# Point mutations in a minibinder against the ribonuclease P protein component

The target was the ribonuclease P protein component from Salibacterium.

Target sequence: MKKAYRIKKNHEFSRIFEKGRSSANRQFVIYVMDNSRNDYYRTGLTVSRKMGNAVTRNRIKRLLREVLRDIDSQIEVGRDYIIIARKPVADMDYAQIKKSLKHVMNVAGVLRKRDNHK

Starting binder sequence: GEEEKREFRQRVFKPVGREVIKLFELEEKGLGDSPLGKLIQDHLEYMYDVLANNDDSPEAVKIVDDIYDEIMAQ

The predicted pose of the binder on its target:
């Protein structure tokens, strides 16, 4: 449902990389830029080329989108996010990816306490 | 302290962002696996490890800065 809120253009990525705050764990690097005028959030996804070929990278991007959909109600709105998936993600299943992505988002302070979806 | 750690993270997080953008631009030209593209990919992985381990040593900073400068000179 949130596909329309993707960051795709290089100049938008560049602005967030320059102005955003950042956090990392072993699997992800995340950048967060405040965009408090919006009552929604946007996400840009990129995966390390060291993860594998284009087929592998696209599979991981799809898994990340599914995880984001799953935790959507927990994600702070009014923010723009860039999520970089590192090499270890290629060997992870859905549950492992979800746990790690939630971890780095929690480190970044962007998870809400209440989850109304599940 | 905390201010010094924040400044160090900015010294690594900004090169990460700029190198990701440079790699995007190379990929648009079909040059993602060129020698420069591979150098960027290797350096990004190094910097991700620096961030993940919270390595704030002067040696790590120098490596980040030196390779960043090499990349941006090309």

All structures and effects on binding came from a structure prediction model and should be read as plausible estimates, not measurements.

## 1. Asn53Glu

Relative to the starting design, the initial reference, Asn53Glu was predicted to be strongly deleterious. Asn53, in binder helix 2, had no stable target contact, yet the mutant could not be placed reliably. The contacts did not explain this result.

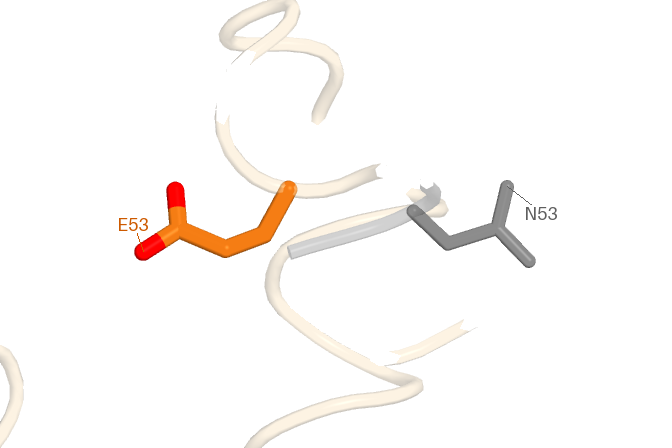
Asn53Glu, with no target residue near enough to draw; close-ups show the old side chain in gray, the new in orange and target residues in blue. Here and below, any dashes link polar atoms that lie close in one sampled model; the text counts only contacts that most of the models share.

## 2. Tyr48Arg and Asp49Glu

Combining Tyr48Arg and Asp49Glu in helix 2 greatly reduced predicted binding. Tyr48 had rested against target Val29, Ile84 and Arg86, while Asp49 formed a salt bridge with that arginine. The mutant had no well-defined binding mode. Arginine plausibly suited this partly hydrophobic, partly basic patch poorly, although the mutations were not separated.

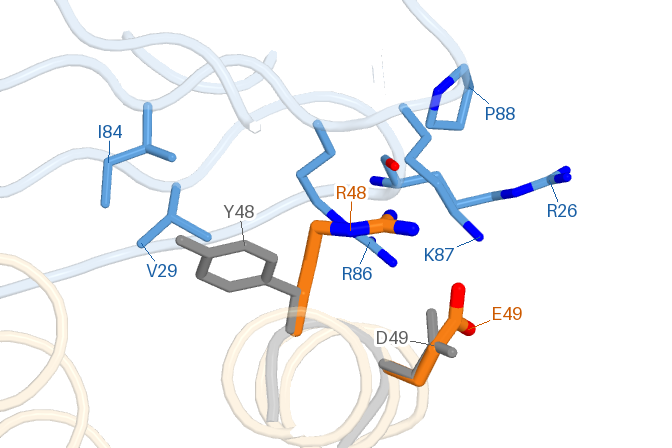
Tyr48Arg and Asp49Glu overlaid on the reference pose, near target Val29, Ile84 and Arg86.

## 3. Asp33Thr

Predicted affinity fell sharply with Asp33Thr. Asp33, in a binder loop, had formed a salt bridge with target Arg49, and the mutant's placement was uncertain. The branched threonine may have been ill-shaped for reaching the arginine or supporting the loop.

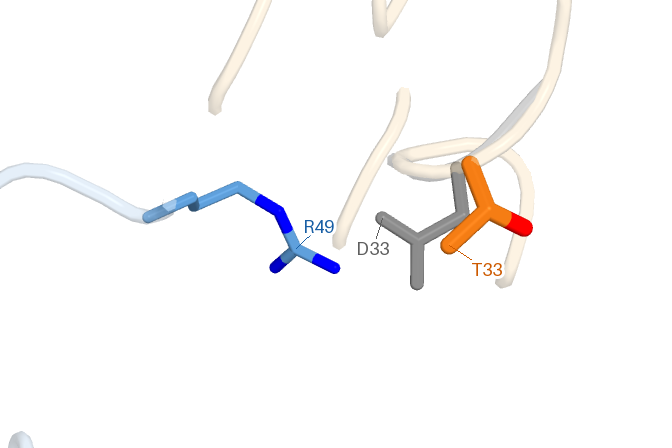
Asp33Thr overlaid on the reference pose, beside target Arg49.

## 4. Ile63Lys

Ile63Lys improved predicted binding, and this mutant became the reference. Neither residue at this helix 3 position contacted the target consistently. Elsewhere, binder Lys14 gained contact with target Glu18, and binder Gly17 a backbone hydrogen bond to target Tyr31, suggesting an indirect effect on the seating of helix 1.

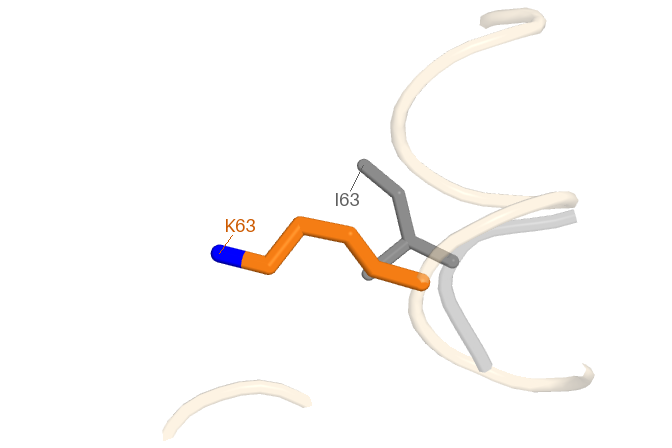
Ile63Lys, with no target residue close enough to show.

## 5. Phe13Asn and Gly17Ala

The modelled interaction became much weaker with Phe13Asn and Gly17Ala in helix 1. Binder Phe13 had covered target Ser22, Ser23, Ala24, Val29 and Tyr31; asparagine engaged only Ser22 and Tyr31, hydrogen-bonding to both. Ala17 met target Phe17 and Glu18 but lacked glycine's backbone bond to Tyr31. Binder Ile21 also lost target Phe13 and Phe17, and binder Lys14 lost target Glu18. The added methyl group may have displaced the helix, but its effect was not isolated.

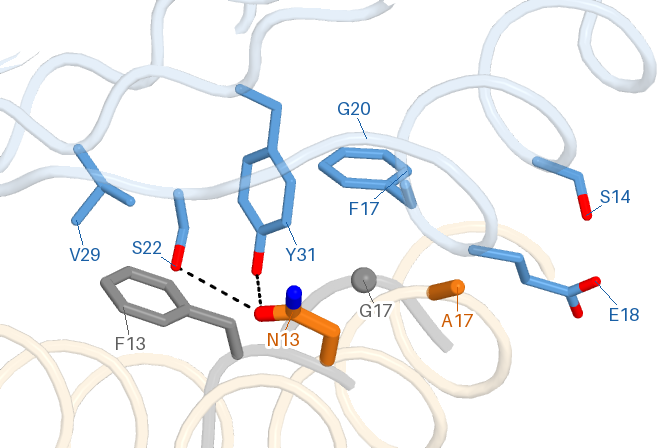
Phe13Asn and Gly17Ala, with target Phe17, Glu18, Ser22, Val29 and Tyr31.

## 6. Phe24Met and Glu25Pro

Phe24Met with Glu25Pro was predicted to destabilize the complex severely. In helix 1, Phe24 had nestled against target Asn10, Phe13 and Thr46, whereas Glu25 only grazed Asn10. No reliable arrangement emerged for the mutant. Loss of the aromatic ring, distortion of the helix by proline, or both could have been responsible.

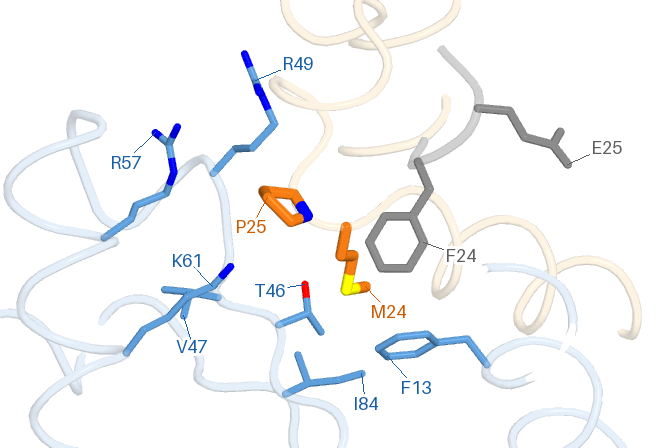
Phe24Met and Glu25Pro overlaid on the reference pose, near target Phe13, Thr46 and Arg49.

## 7. Phe24Trp

Phe24Trp reduced predicted binding. Tryptophan retained the contacts with target Asn10, Phe13 and Thr46, but binder Ile21 lost its contact with target Phe13. The larger ring may have disturbed neighbouring packing without adding a partner.

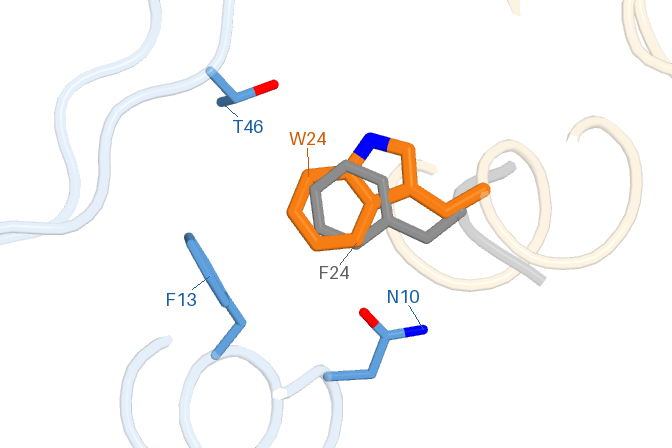
Phe24Trp among target Asn10, Phe13 and Thr46.

## 8. Leu23Lys and Gln41Arg

Together, Leu23Lys and Gln41Arg lowered predicted affinity markedly. Leu23 in helix 1 and Gln41 in helix 2 had both lain against target Arg49, with Gln41 also touching target Lys50. The mutant could not be positioned with confidence, possibly because the added positive charges repelled this basic patch.

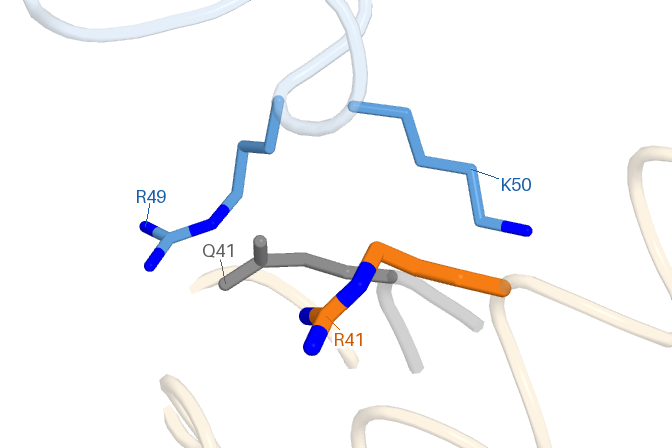
Gln41Arg beside target Arg49 and Lys50.

## 9. Lys14Tyr and Gly17Met

The helix 1 pair Lys14Tyr and Gly17Met was predicted to be highly deleterious. Previously, Lys14 had touched target Glu18 and the Gly17 backbone had bonded to target Tyr31. The binder now sat differently, with Tyr14 against target Phe17 and Met17 against target Phe13, Met33 and Ile82. The original arrangement perhaps lacked room for methionine, and new hydrophobic contacts did not compensate.

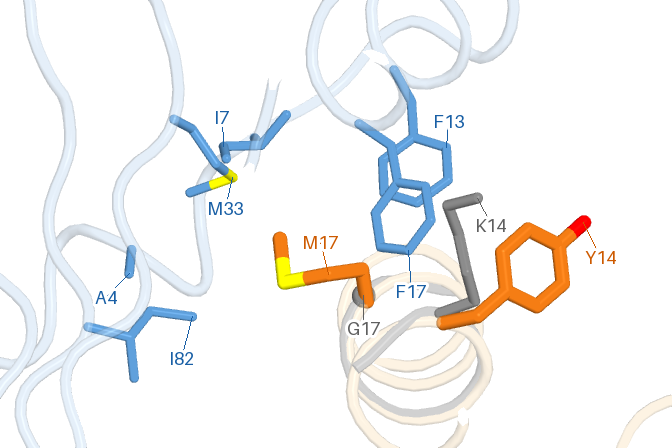
Gly17Met and Lys14Tyr, with the old binder overlaid on the new pose, near target Phe13, Phe17, Met33 and Ile82.

## 10. Lys14Tyr and Asp33Trp

Pairing Lys14Tyr with Asp33Trp made the modelled interaction far weaker. The replaced residues had engaged target Glu18 and Arg49, respectively, and the mutant found no dependable orientation. Bulky aromatics were presumably poor substitutes for these charge-matched side chains.

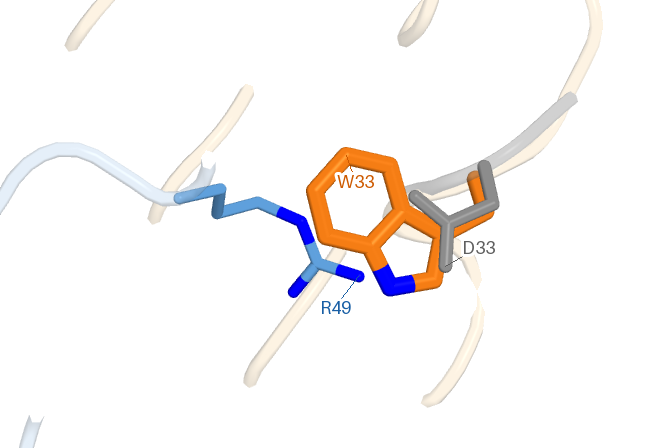
Asp33Trp overlaid on the reference pose, beside target Arg49.

## 11. Glu25Leu and Asp33Ser

Predicted binding was greatly reduced by Glu25Leu with Asp33Ser. Glu25 had only brushed target Asn10, while Asp33 paired with target Arg49. The mutant's binding mode was unresolved. Serine may have been too short to reach the arginine, but either mutation could have caused the decline.

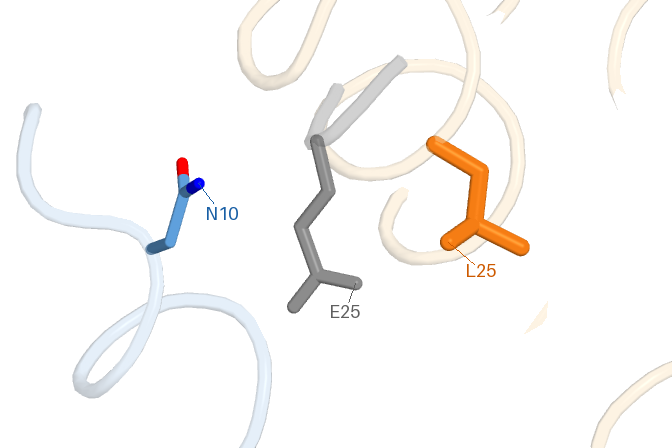
Glu25Leu overlaid on the reference pose, near target Asn10.

## 12. Phe13Ser and Arg18Lys

Predicted affinity rose with Phe13Ser and Arg18Lys, and both joined Ile63Lys in the reference. Ser13 gave up much of phenylalanine's packing but kept the contact and backbone hydrogen bond with target Tyr31, adding a hydrogen bond to target Ser22. Binder Arg9 also bonded to the Ser22 backbone, and binder Val16 gained contact with Tyr31.

Lys18 scarcely reached target Glu18, with which Arg18 had formed a salt bridge. Binder Lys14 and Ala52 lost their packing against target Glu18 and Arg26, respectively, and binder Gly17 lost its bond to Tyr31. The new interactions with the target's strands apparently outweighed these losses.

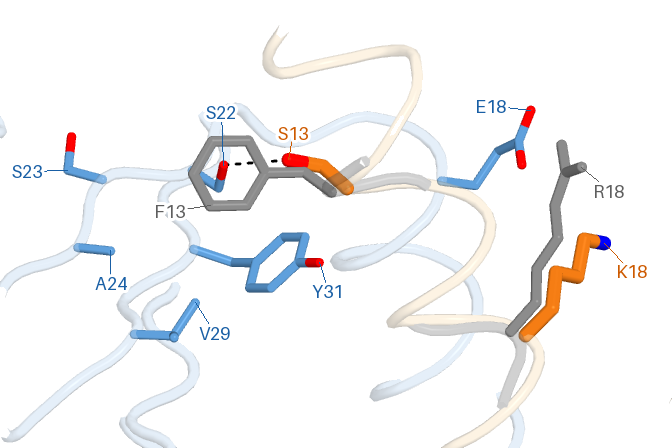
Phe13Ser and Arg18Lys, with target Glu18, Ser22, Val29 and Tyr31.

## 13. Ser13Phe

The reversion Ser13Phe was predicted to destabilize the complex strongly. Phenylalanine contacted target Ser22, Val29 and Tyr31 and kept the backbone bond to Tyr31, but the hydrogen bonds from binder Ser13 and Arg9 to Ser22 disappeared. Because Lys18 remained, this isolated the value of serine, probably as a small hydrogen-bonding partner for the strand.

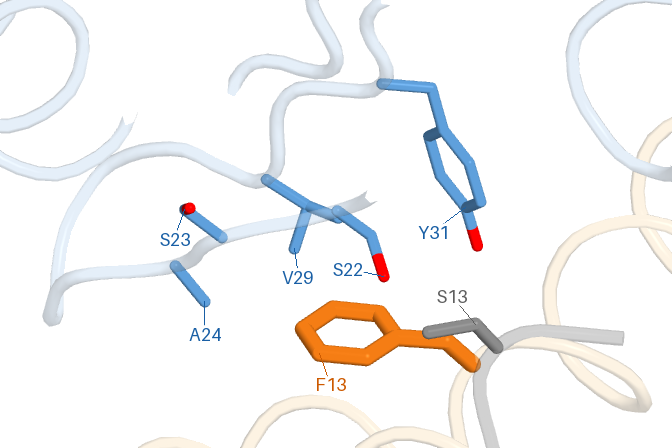
Ser13Phe against target Ser22, Ser23, Ala24, Val29 and Tyr31.

## 14. Val16Thr

With Val16Thr in helix 1, the modelled interaction weakened. Valine had leaned against target Tyr31, which threonine hardly touched. As the two are similar in shape, the position appeared to prefer a nonpolar group beside the ring.

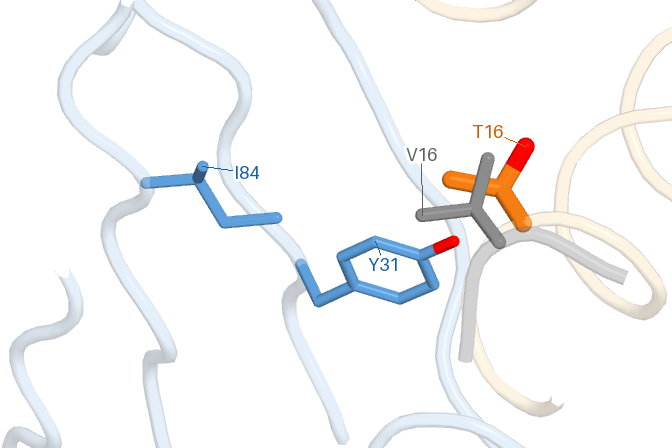
Val16Thr near target Tyr31 and Ile84.

## 15. Phe24Trp

In the Ser13- and Lys18-containing reference, Phe24Trp was predicted to be roughly neutral and was not retained. Tryptophan kept target Asn10 and Phe13 but lost Thr46. Binder Ile21 again lost target Phe13, and binder Glu28 lost its hydrogen bond to Asn10. The contacts did not reveal why the mutation was better tolerated here.

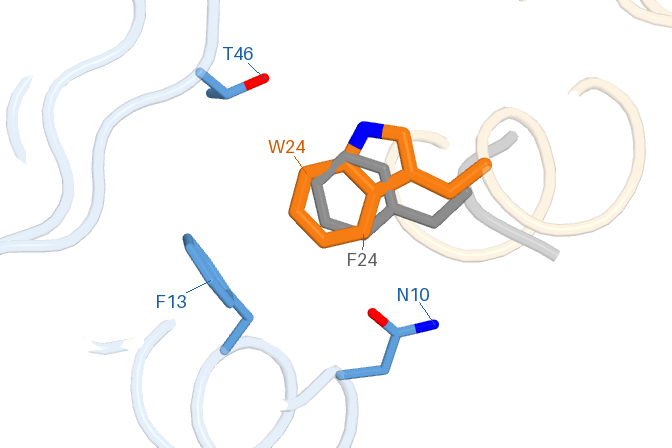
Phe24Trp with target Asn10, Phe13 and Thr46.

## 16. Ser13Phe and Phe24Trp

Introducing Ser13Phe and Phe24Trp together made predicted affinity fall steeply. Binder residues 9 and 13 lost their hydrogen bonds to target Ser22, and the losses around binder Ile21, Trp24 and Glu28 recurred. The single mutants pointed to Ser13Phe as the main cause.

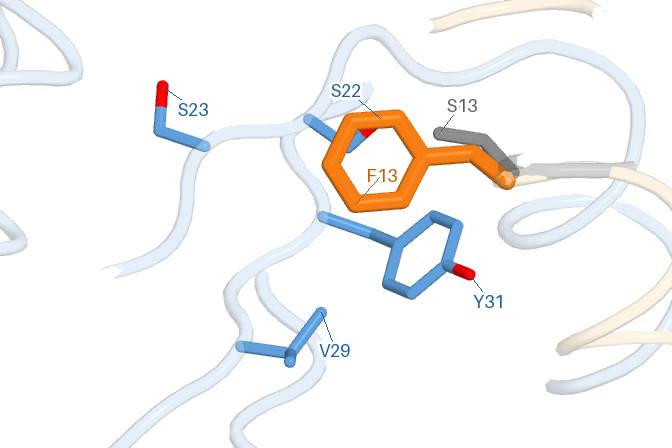
Ser13Phe beside target Ser22, Ser23, Val29 and Tyr31.

## 17. Asp33Asn

Asp33Asn left predicted binding essentially unchanged and was not adopted. A hydrogen bond replaced the salt bridge to target Arg49, while binder Arg9 lost its bond to target Ser22. Set against Asp33Thr, this suggested that aspartate-like shape and hydrogen bonding mattered more here than charge.

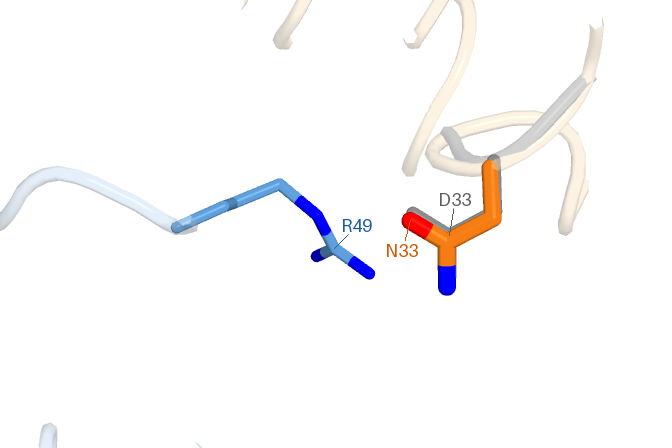
Asp33Asn beside target Arg49.

## 18. Tyr48Phe

Tyr48Phe was predicted to be about neutral, and the reference kept tyrosine. Both rings lay against target Val29, Ile84 and Arg86, implying that the hydroxyl contributed little.

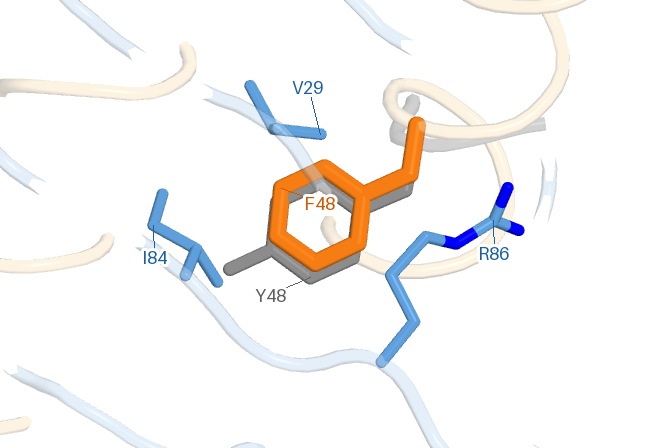
Tyr48Phe against target Val29, Ile84 and Arg86.

## 19. Glu25Leu

On its own, Glu25Leu greatly reduced predicted binding. Neither residue at this helix 1 position held a persistent target contact, although binder Arg9 lost its bond to target Ser22. Local contacts offered no explanation; removing negative charge near a basic target was one possibility.

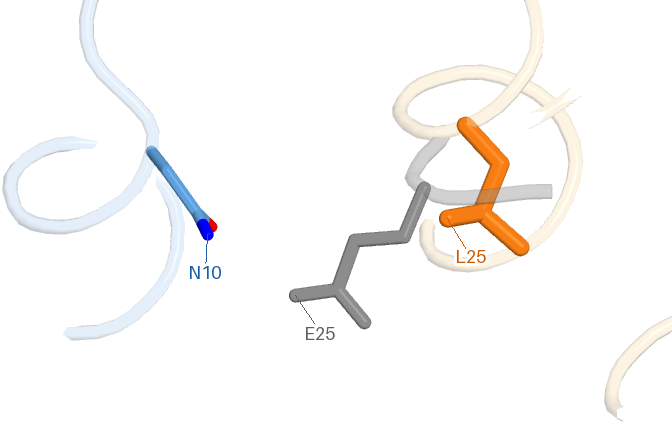
Glu25Leu near target Asn10.

## Final design and target preferences

The best design was mutant 12, carrying Phe13Ser, Arg18Lys and Ile63Lys. Its predicted binding was greatly improved over the starting design, and its interface was modelled with confidence.

Final binder sequence: GEEEKREFRQRVSKPVGKEVIKLFELEEKGLGDSPLGKLIQDHLEYMYDVLANNDDSPEAVKKVDDIYDEIMAQ

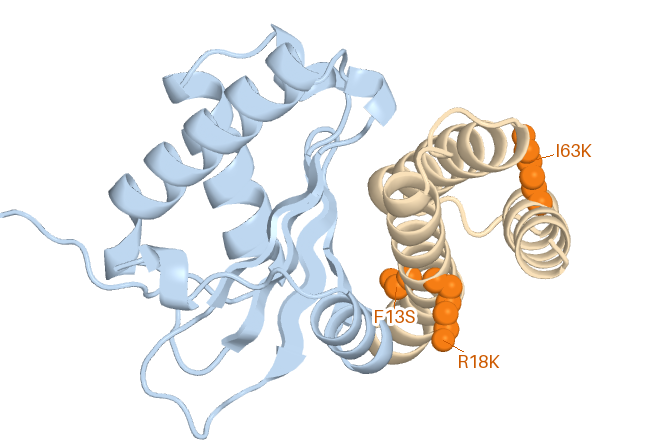
The final complex, with the target in pale blue, the binder in pale orange and side chains differing from the start as orange spheres.

Along helix 1, the predictions favored a small hydrogen-bonding residue, serine, at position 13, facing target Ser22 and Tyr31 and assisted by binder Arg9. Nonpolar Val16, Val20, Ile21 and Phe24 covered the target's aromatic Tyr31, Phe17 and Phe13. In helix 2, either tyrosine or phenylalanine suited position 48, against target Val29, Ile84 and Arg86.

Around these contacts, the favored design offered acidic partners to basic target residues: Glu27 and Asp33 to target Arg49, Asp42 to target Lys50, and Glu45 and Asp49 to target Arg86. Binder Lys14 paired with target Glu18, and asparagine was tolerated at binder position 33. Outside the interface, lysine was preferred to isoleucine at 63.

The predictions disfavored phenylalanine at binder position 13 in the final background, threonine at 16 or 33, leucine at 25 and glutamate at 53, while tryptophan at 24 brought no gain. Paired mutations also argued, less conclusively, against enlarging Gly17, putting proline in helix 1, or directing positive charge at the target's basic patches.